The target is a DUF1998 domain-containing protein from Bacillus.

Target sequence: MGTVMKLYRYTSESEITPSILIERNVKITIEPGKTLYTPLDVGCNKYDIRTIQVTNDSNVEAMLFMYDQKENGNQIYKSLSEKRTYDILAIPCEDKDHTNKVHLYIENRGVANSTFNVSMKAIRLS

Starting nanobody, numbered sequentially along the chain: EVQLLESGGGLVQPGGSLRLSCAASGRTFSSYAMGWFRQAPGKGREFVATINRDANFRYYGDSVKGRFTISRDNSKNTAYLQMNSLRAEDTAVYYCAASDSSRLGLTDASDYDYWGQGTQVTVSS

Modelled complex:
Amino acid sequence: MGTVMKLYRYTSESEITPSILIERNVKITIEPGKTLYTPLDVGCNKYDIRTIQVTNDSNVEAMLFMYDQKENGNQIYKSLSEKRTYDILAIPCEDKDHTNKVHLYIENRGVANSTFNVSMKAIRLS
Amino acid sequence: EVQLLESGGGLVQPGGSLRLSCAASGRTFSSYAMGWFRQAPGKGREFVATINRDANFRYYGDSVKGRFTISRDNSKNTAYLQMNSLRAEDTAVYYCAASDSSRLGLTDASDYDYWGQGTQVTVSS
Repeated sequence: MGTVMKLYRYTSESEITPSILIERNVKITIEPGKTLYTPLDVGCNKYDIRTIQVTNDSNVEAMLFMYDQKENGNQIYKSLSEKRTYDILAIPCEDKDHTNKVHLYIENRGVANSTFNVSMKAIRLS
Repeated sequence: EVQLLESGGGLVQPGGSLRLSCAASGRTFSSYAMGWFRQAPGKGREFVATINRDANFRYYGDSVKGRFTISRDNSKNTAYLQMNSLRAEDTAVYYCAASDSSRLGLTDASDYDYWGQGTQVTVSS
């Protein structure tokens, strides 16, 4: 990682590679008590997740689970609780299926139909 | 309440495959998360796999990941465990289990309230 990825792209004159920072959002509407799947297009197969934020249009709670593969994947992230809406992280991930996606499962733990927005910031590693 | 009946167990050689079925009767099958556990002689019950009620989330124990596949067919009120590349250490009684919880990652036996009677799987050369 270290110097080559970051420093090759930046010293005083060489620009940090414009694609090293990944910012992604997805919205999904979920009935109460249901868990729905949605992919999030990361655009690469190796990355380091730095922030996750889950917000919604009401005071409804959710759990977010993230996997590096849709089938038989490793769980790379799980909400600490349904009330936590922002995490600062350092999670190196690899999508071995080369789909360029991370796989999200969002459970609506409230009693109302709600629209959730999941926001991710990550660092491209490949 | 739901009643569960496993089938498909038997004797198989190492490297072989079996498909276990878990037929459910009683209350609506589609409202339950389903799990598979196994118990080898002299050991505690080990988590094998779970599938949520919506059939869009699956999770596996480390010892079986990549070899076993859990699935369900809500129209047939049946859950399945496809077991490939079987090894001697997979020899056990396999139990299916059901939970009305909507949570993901139901990996403890205590997460499940309804259990089948078990089916024997023996992997022997």

Nothing here was tested at the bench: the structures and all effects on binding are computed predictions.

What happens when the nanobody's CDR3 takes the swaps S101A and G105D?

Result: The variant far outperforms the starting sequence in silico and becomes the working design. Neither original residue holds a steady contact, nor does Ala101. Asp105, however, lies against target Tyr67 and hydrogen-bonds to it, while the backbone of binder Asn56 gains a hydrogen bond to target Lys70. Aspartate suits a tyrosine hydroxyl and may explain the gain, though the swaps are not tested separately.

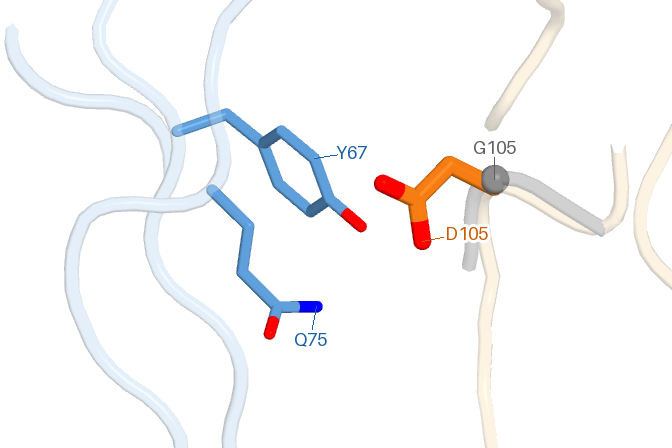
G105D near target Tyr67 and Gln75, with the old side chain gray, the new one orange and target residues blue. Dashes in these pictures mark polar contacts in a single prediction; a bond that most other predictions lack is treated as absent in the text.

How does N56Y, in CDR2, affect the complex?

Result: It is predicted to destabilize it severely. Asn56 hydrogen-bonds to the backbone of target Thr35, rests on Tyr37, and uses its own backbone to bond with Lys70 and Tyr105. With tyrosine, no reliable binding arrangement emerges, perhaps because the ring is too large. Asn56 stays.

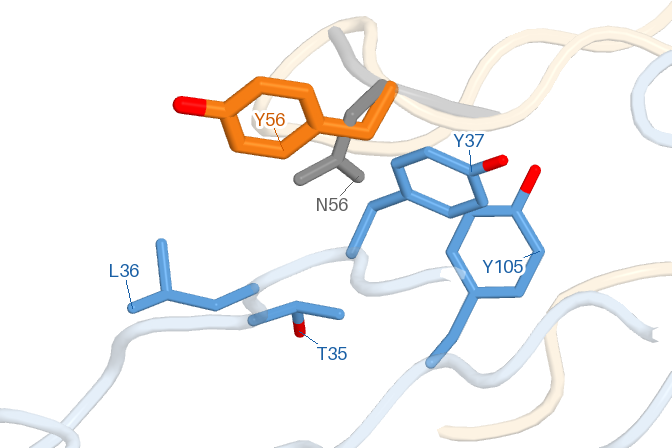
N56Y with target Thr35, Tyr37 and Tyr105.

What about R58K in CDR2 together with L104Y in CDR3?

Result: The pair underperforms badly in silico and is dropped. Arg58 only grazes target Glu71 and Asn72, whereas Leu104 nestles against the aromatic Phe65, Tyr67 and Tyr105. The variant's placement is uncertain. Crowding at 104 is plausible, but the lysine could also contribute.

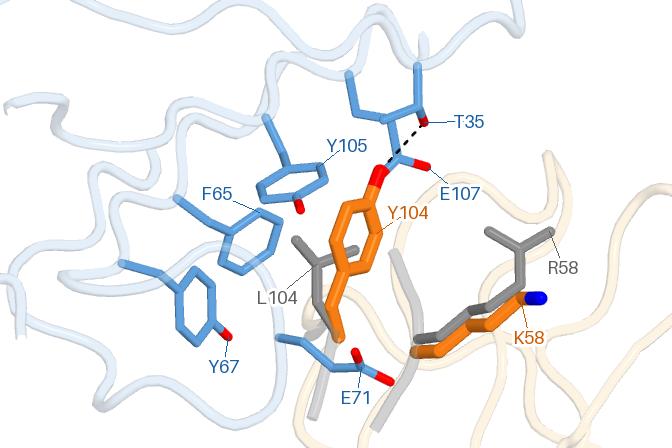
L104Y and R58K with target Phe65, Tyr67, Glu71 and Tyr105.

How does the nanobody respond to prolines, R58P in CDR2 and D100P in CDR3?

Result: A large destabilization is predicted, and neither swap is kept. Arg58 makes little contact, and Asp100 merely brushes target Arg109, yet the variant cannot be placed reliably. Proline restricts the backbone and removes its amide hydrogen, so either swap might distort a loop.

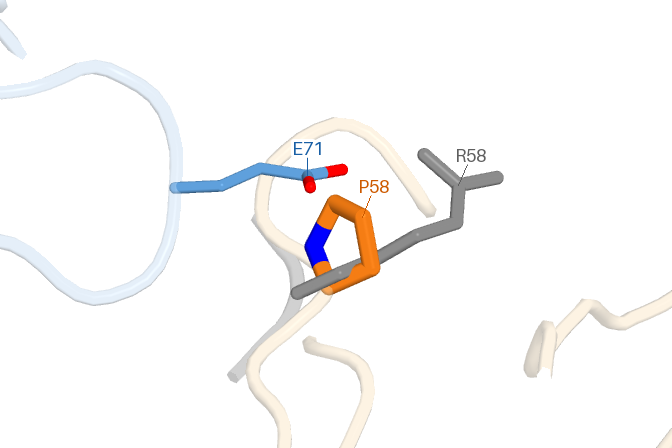
R58P near target Glu71.

What if L104Y is paired with its CDR3 neighbor D105E?

Result: In silico, this variant falls far short of the working design and is set aside. It alters both the leucine on the aromatic patch and the aspartate bonded to target Tyr67, leaving no dependable model of the complex. Both replacements are larger, which suggests limited room, though neither can be blamed individually.

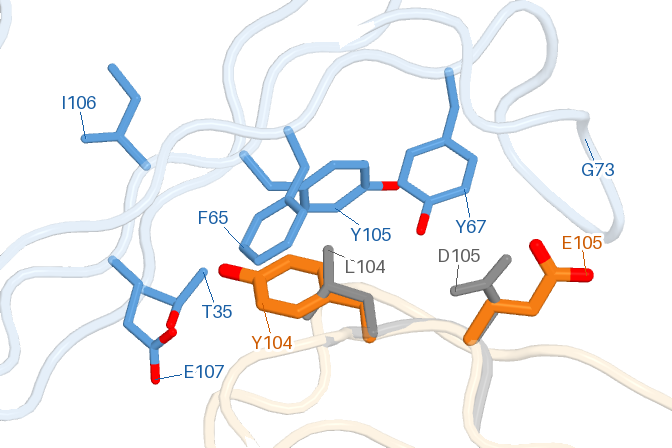
L104Y and D105E with target Phe65, Tyr67 and Tyr105.

What does D105I do at the same CDR3 site?

Result: The swap is predicted to destabilize the complex greatly, so Asp105 remains. Isoleucine still lies against target Tyr67 but cannot hydrogen-bond to it, and the bond from binder Asn56 to target Lys70 also disappears. Packing alone seems insufficient here.

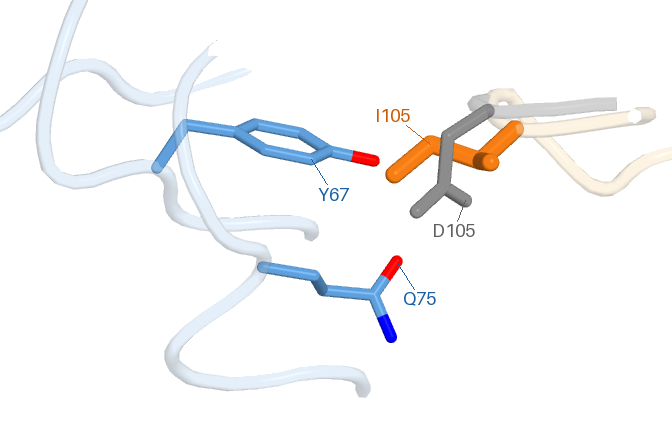
D105I beside target Tyr67 and Gln75.

How do R53H and D54N fare together in CDR2?

Result: They underperform by a wide margin in silico and are discarded. Arg53 forms a salt bridge with target Glu107 and a hydrogen bond to the Gly33 backbone, despite lying near the positive Arg109. Asp54 pairs with target Lys34 and bonds to the Thr35 backbone. The variant has no convincing placement, possibly because the swaps largely remove these complementary charges.

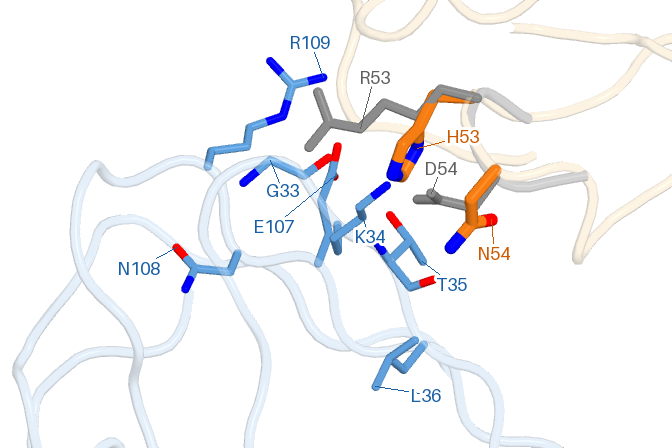
R53H and D54N with target Gly33, Lys34, Thr35, Glu107 and Arg109.

What follows from reversing a CDR2 charge with D54R?

Result: Strong destabilization is predicted, and Asp54 is retained. A long, positive side chain replaces the short acid beside target Lys34 and Thr35, and the nanobody's position becomes uncertain. Repulsion from the lysine and extra bulk are both likely causes.

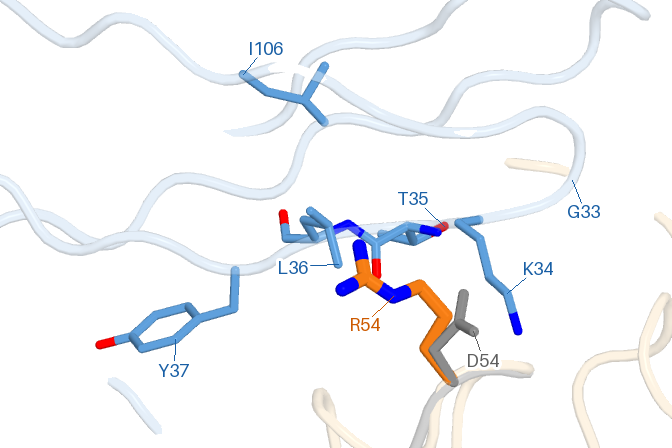
D54R near target Lys34 and Thr35.

What does R58P do on its own?

Result: It greatly underperforms in silico and is not adopted. Even with Asp100 intact, no trustworthy complex forms in the model, so this swap could account for the earlier double-proline outcome. Arg58's faint contacts with target Glu71 and Asn72 explain little; the CDR2 backbone may simply not accommodate proline.

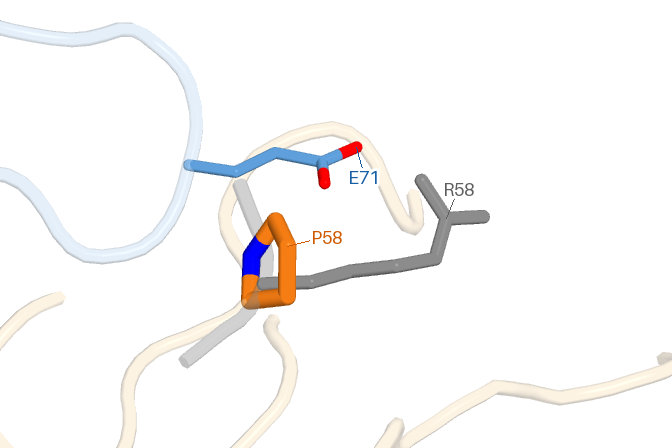
R58P alongside target Glu71.

How does N56V compare with the asparagine in CDR2?

Result: Valine is predicted to stabilize the complex and joins the working design. It gives up the asparagine's hydrogen bonds and settles against target Thr35 and Tyr105. Binder Asn52 gains hydrogen bonds to target Thr35 and Glu107, and binder Arg53 now leans on Arg109. The Arg53–Glu107 and Asp54–Lys34 salt bridges vanish, so neither appears essential. A compact nonpolar side chain seems to fit where tyrosine does not.

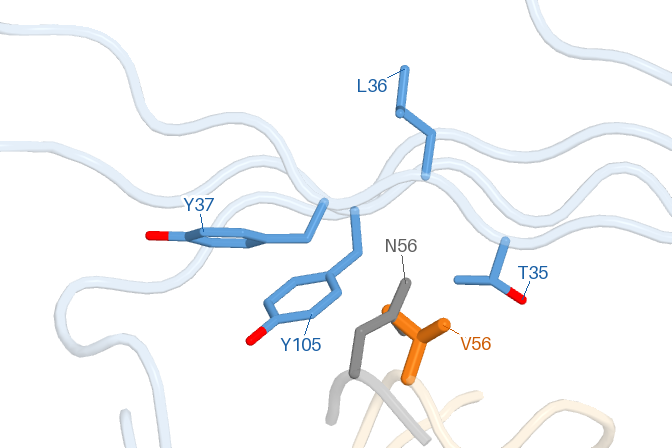
N56V with target Thr35, Tyr37 and Tyr105.

What is the effect of R53K, which keeps this CDR2 position positive?

Result: The variant underperforms in silico, so arginine stays. Lysine trades contact with the like-charged target Arg109 for a salt bridge to Glu107. Meanwhile, binder Asn52 and Leu104 lose their contacts with Glu107, and the Ala101 backbone loses its hydrogen bond to Arg109. The new bridge apparently does not repay these losses. Arginines can stack their flat ends despite their charge, which lysine cannot imitate.

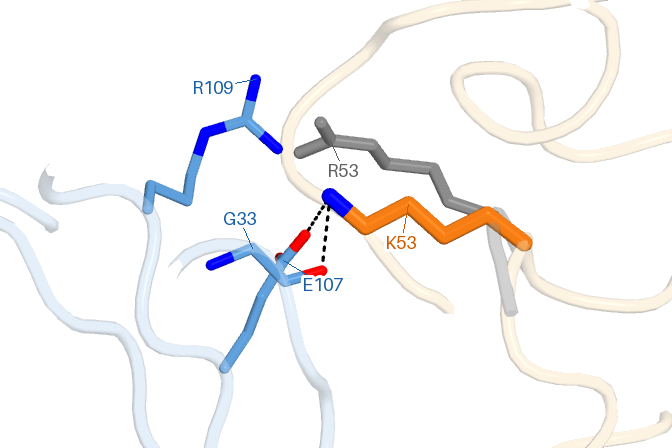
R53K with target Gly33, Glu107 and Arg109.

What happens when L104G removes a CDR3 side chain?

Result: The complex is predicted to be far less stable, and the swap is rejected. Leu104 sits against target Phe65, Tyr105 and Glu107; with glycine, the nanobody has no well-defined placement. Glycine probably leaves the aromatic surface uncovered and loosens the loop.

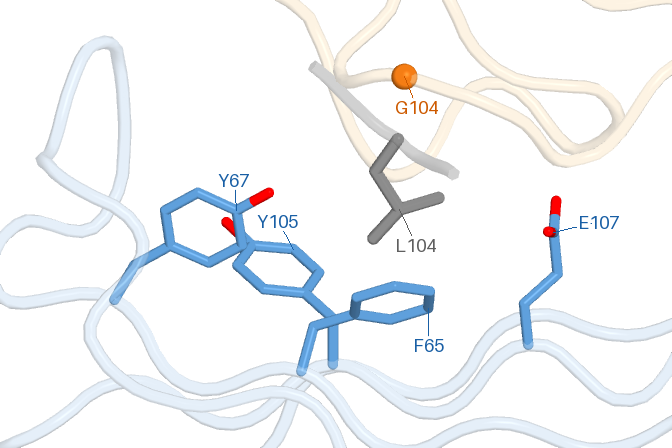
L104G facing target Phe65, Tyr67, Tyr105 and Glu107.

How do adjacent acids, S102D and R103D, behave in CDR3?

Result: This variant outperforms the working design in silico and replaces it. Ser102 and Arg103 only skim target Phe65 and Arg109, with Arg103 also near Lys78. Asp102 instead forms a salt bridge with Arg109, touches Met63 and bonds through its backbone to Lys78. Asp103 makes a salt bridge with Lys78 and a hydrogen bond to Gln75. Matching this positive patch plausibly outweighs binder Leu104's lost contact with Glu107, though each swap's share is unknown.

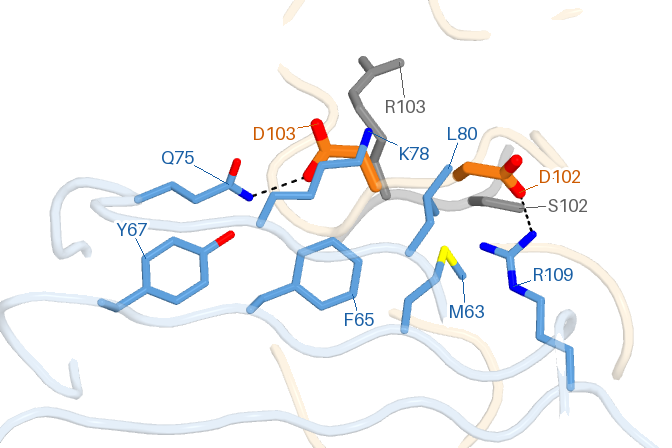
S102D and R103D with target Met63, Gln75, Lys78 and Arg109.

What comes of combining A101G and L104G in this CDR3?

Result: The combination is predicted to destabilize the complex sharply and is not carried forward. Ala101's backbone bonds to target Arg109, and Leu104 covers Phe65 and Tyr105; with the glycines, no credible arrangement is found. L104G alone had a similar effect earlier, so A101G need not be responsible.

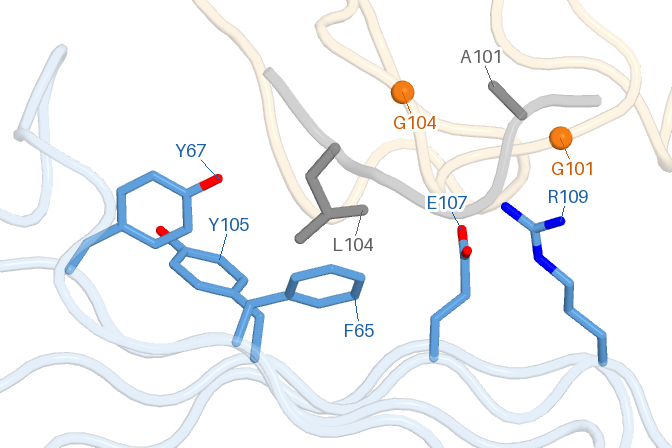
A101G and L104G with target Phe65, Tyr105 and Arg109.

What does another acid, Y59D in CDR2, bring?

Result: It underperforms in silico, and Tyr59 is kept. The tyrosine rests on target Asn72, which the shorter aspartate scarcely reaches. Binder Asp105 also loses its hydrogen bonds to target Tyr67 and Gln75, suggesting that the ring helps position CDR3.

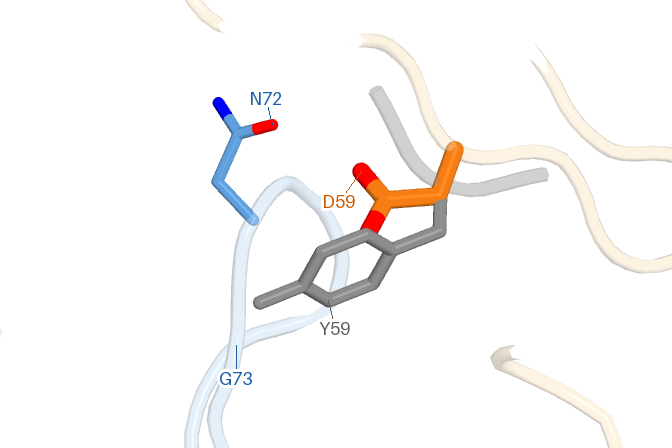
Y59D near target Asn72 and Gly73.

What about R53G in CDR2 with D103N in CDR3?

Result: The swaps are predicted to destabilize the complex, leaving the working design unchanged. Gly53 loses arginine's contact with target Arg109, and binder Asn52 no longer bonds to Glu107. Asn103 preserves the hydrogen bond to target Gln75 but, being neutral, forfeits the salt bridge with Lys78. Either swap could be responsible.

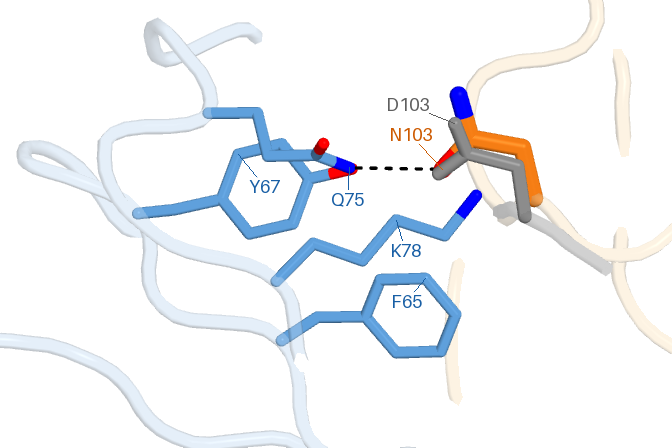
D103N near target Gln75 and Lys78.

The best design overall carries N56V, S101A, S102D, R103D and G105D. It far outperforms the starting nanobody in silico, and its interface is modelled with confidence.

Final sequence: EVQLLESGGGLVQPGGSLRLSCAASGRTFSSYAMGWFRQAPGKGREFVATINRDAVFRYYGDSVKGRFTISRDNSKNTAYLQMNSLRAEDTAVYYCAASDADDLDLTDASDYDYWGQGTQVTVSS

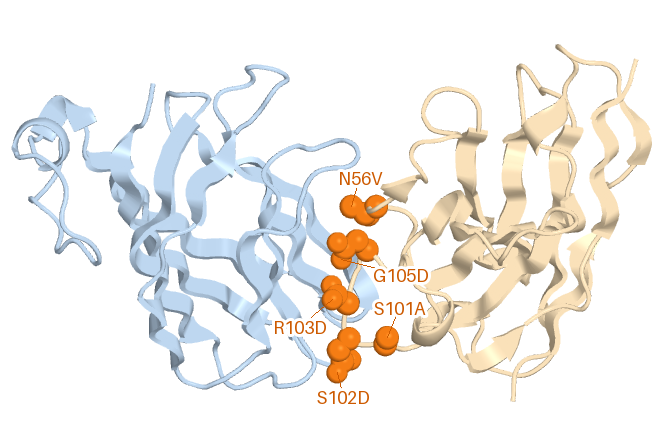
The whole final complex, with the target pale blue, the nanobody pale orange and side chains that differ from the start as orange spheres.

The predictions favor a binder that covers the target's aromatic patch and surrounds it with matching polar groups. Binder Leu104 supplies a medium-sized hydrophobic side chain for target Phe65 and Tyr105, Phe57 lies on Tyr67 and Tyr105, and compact Val56 fits against Thr35 and Tyr105. In CDR3, aspartates at 102 and 103 are favored opposite target Arg109 and Lys78, with another at 105 to hydrogen-bond to Tyr67 and Gln75. In CDR2, the preferred arrangement keeps Asn52 bonded to target Thr35 and Glu107, Arg53 against Arg109, Asp54 beside Lys34 and Thr35, and the Tyr59 ring on Asn72.

The same predictions argue against lysine at binder position 53, arginine at 54, tyrosine at 56, proline at 58, aspartate at 59, glycine at 104 and isoleucine at 105. Tyrosine at 104 is also suspect, although it appears only alongside other swaps. A new salt bridge seems worthwhile only when most of the neighboring contacts survive it.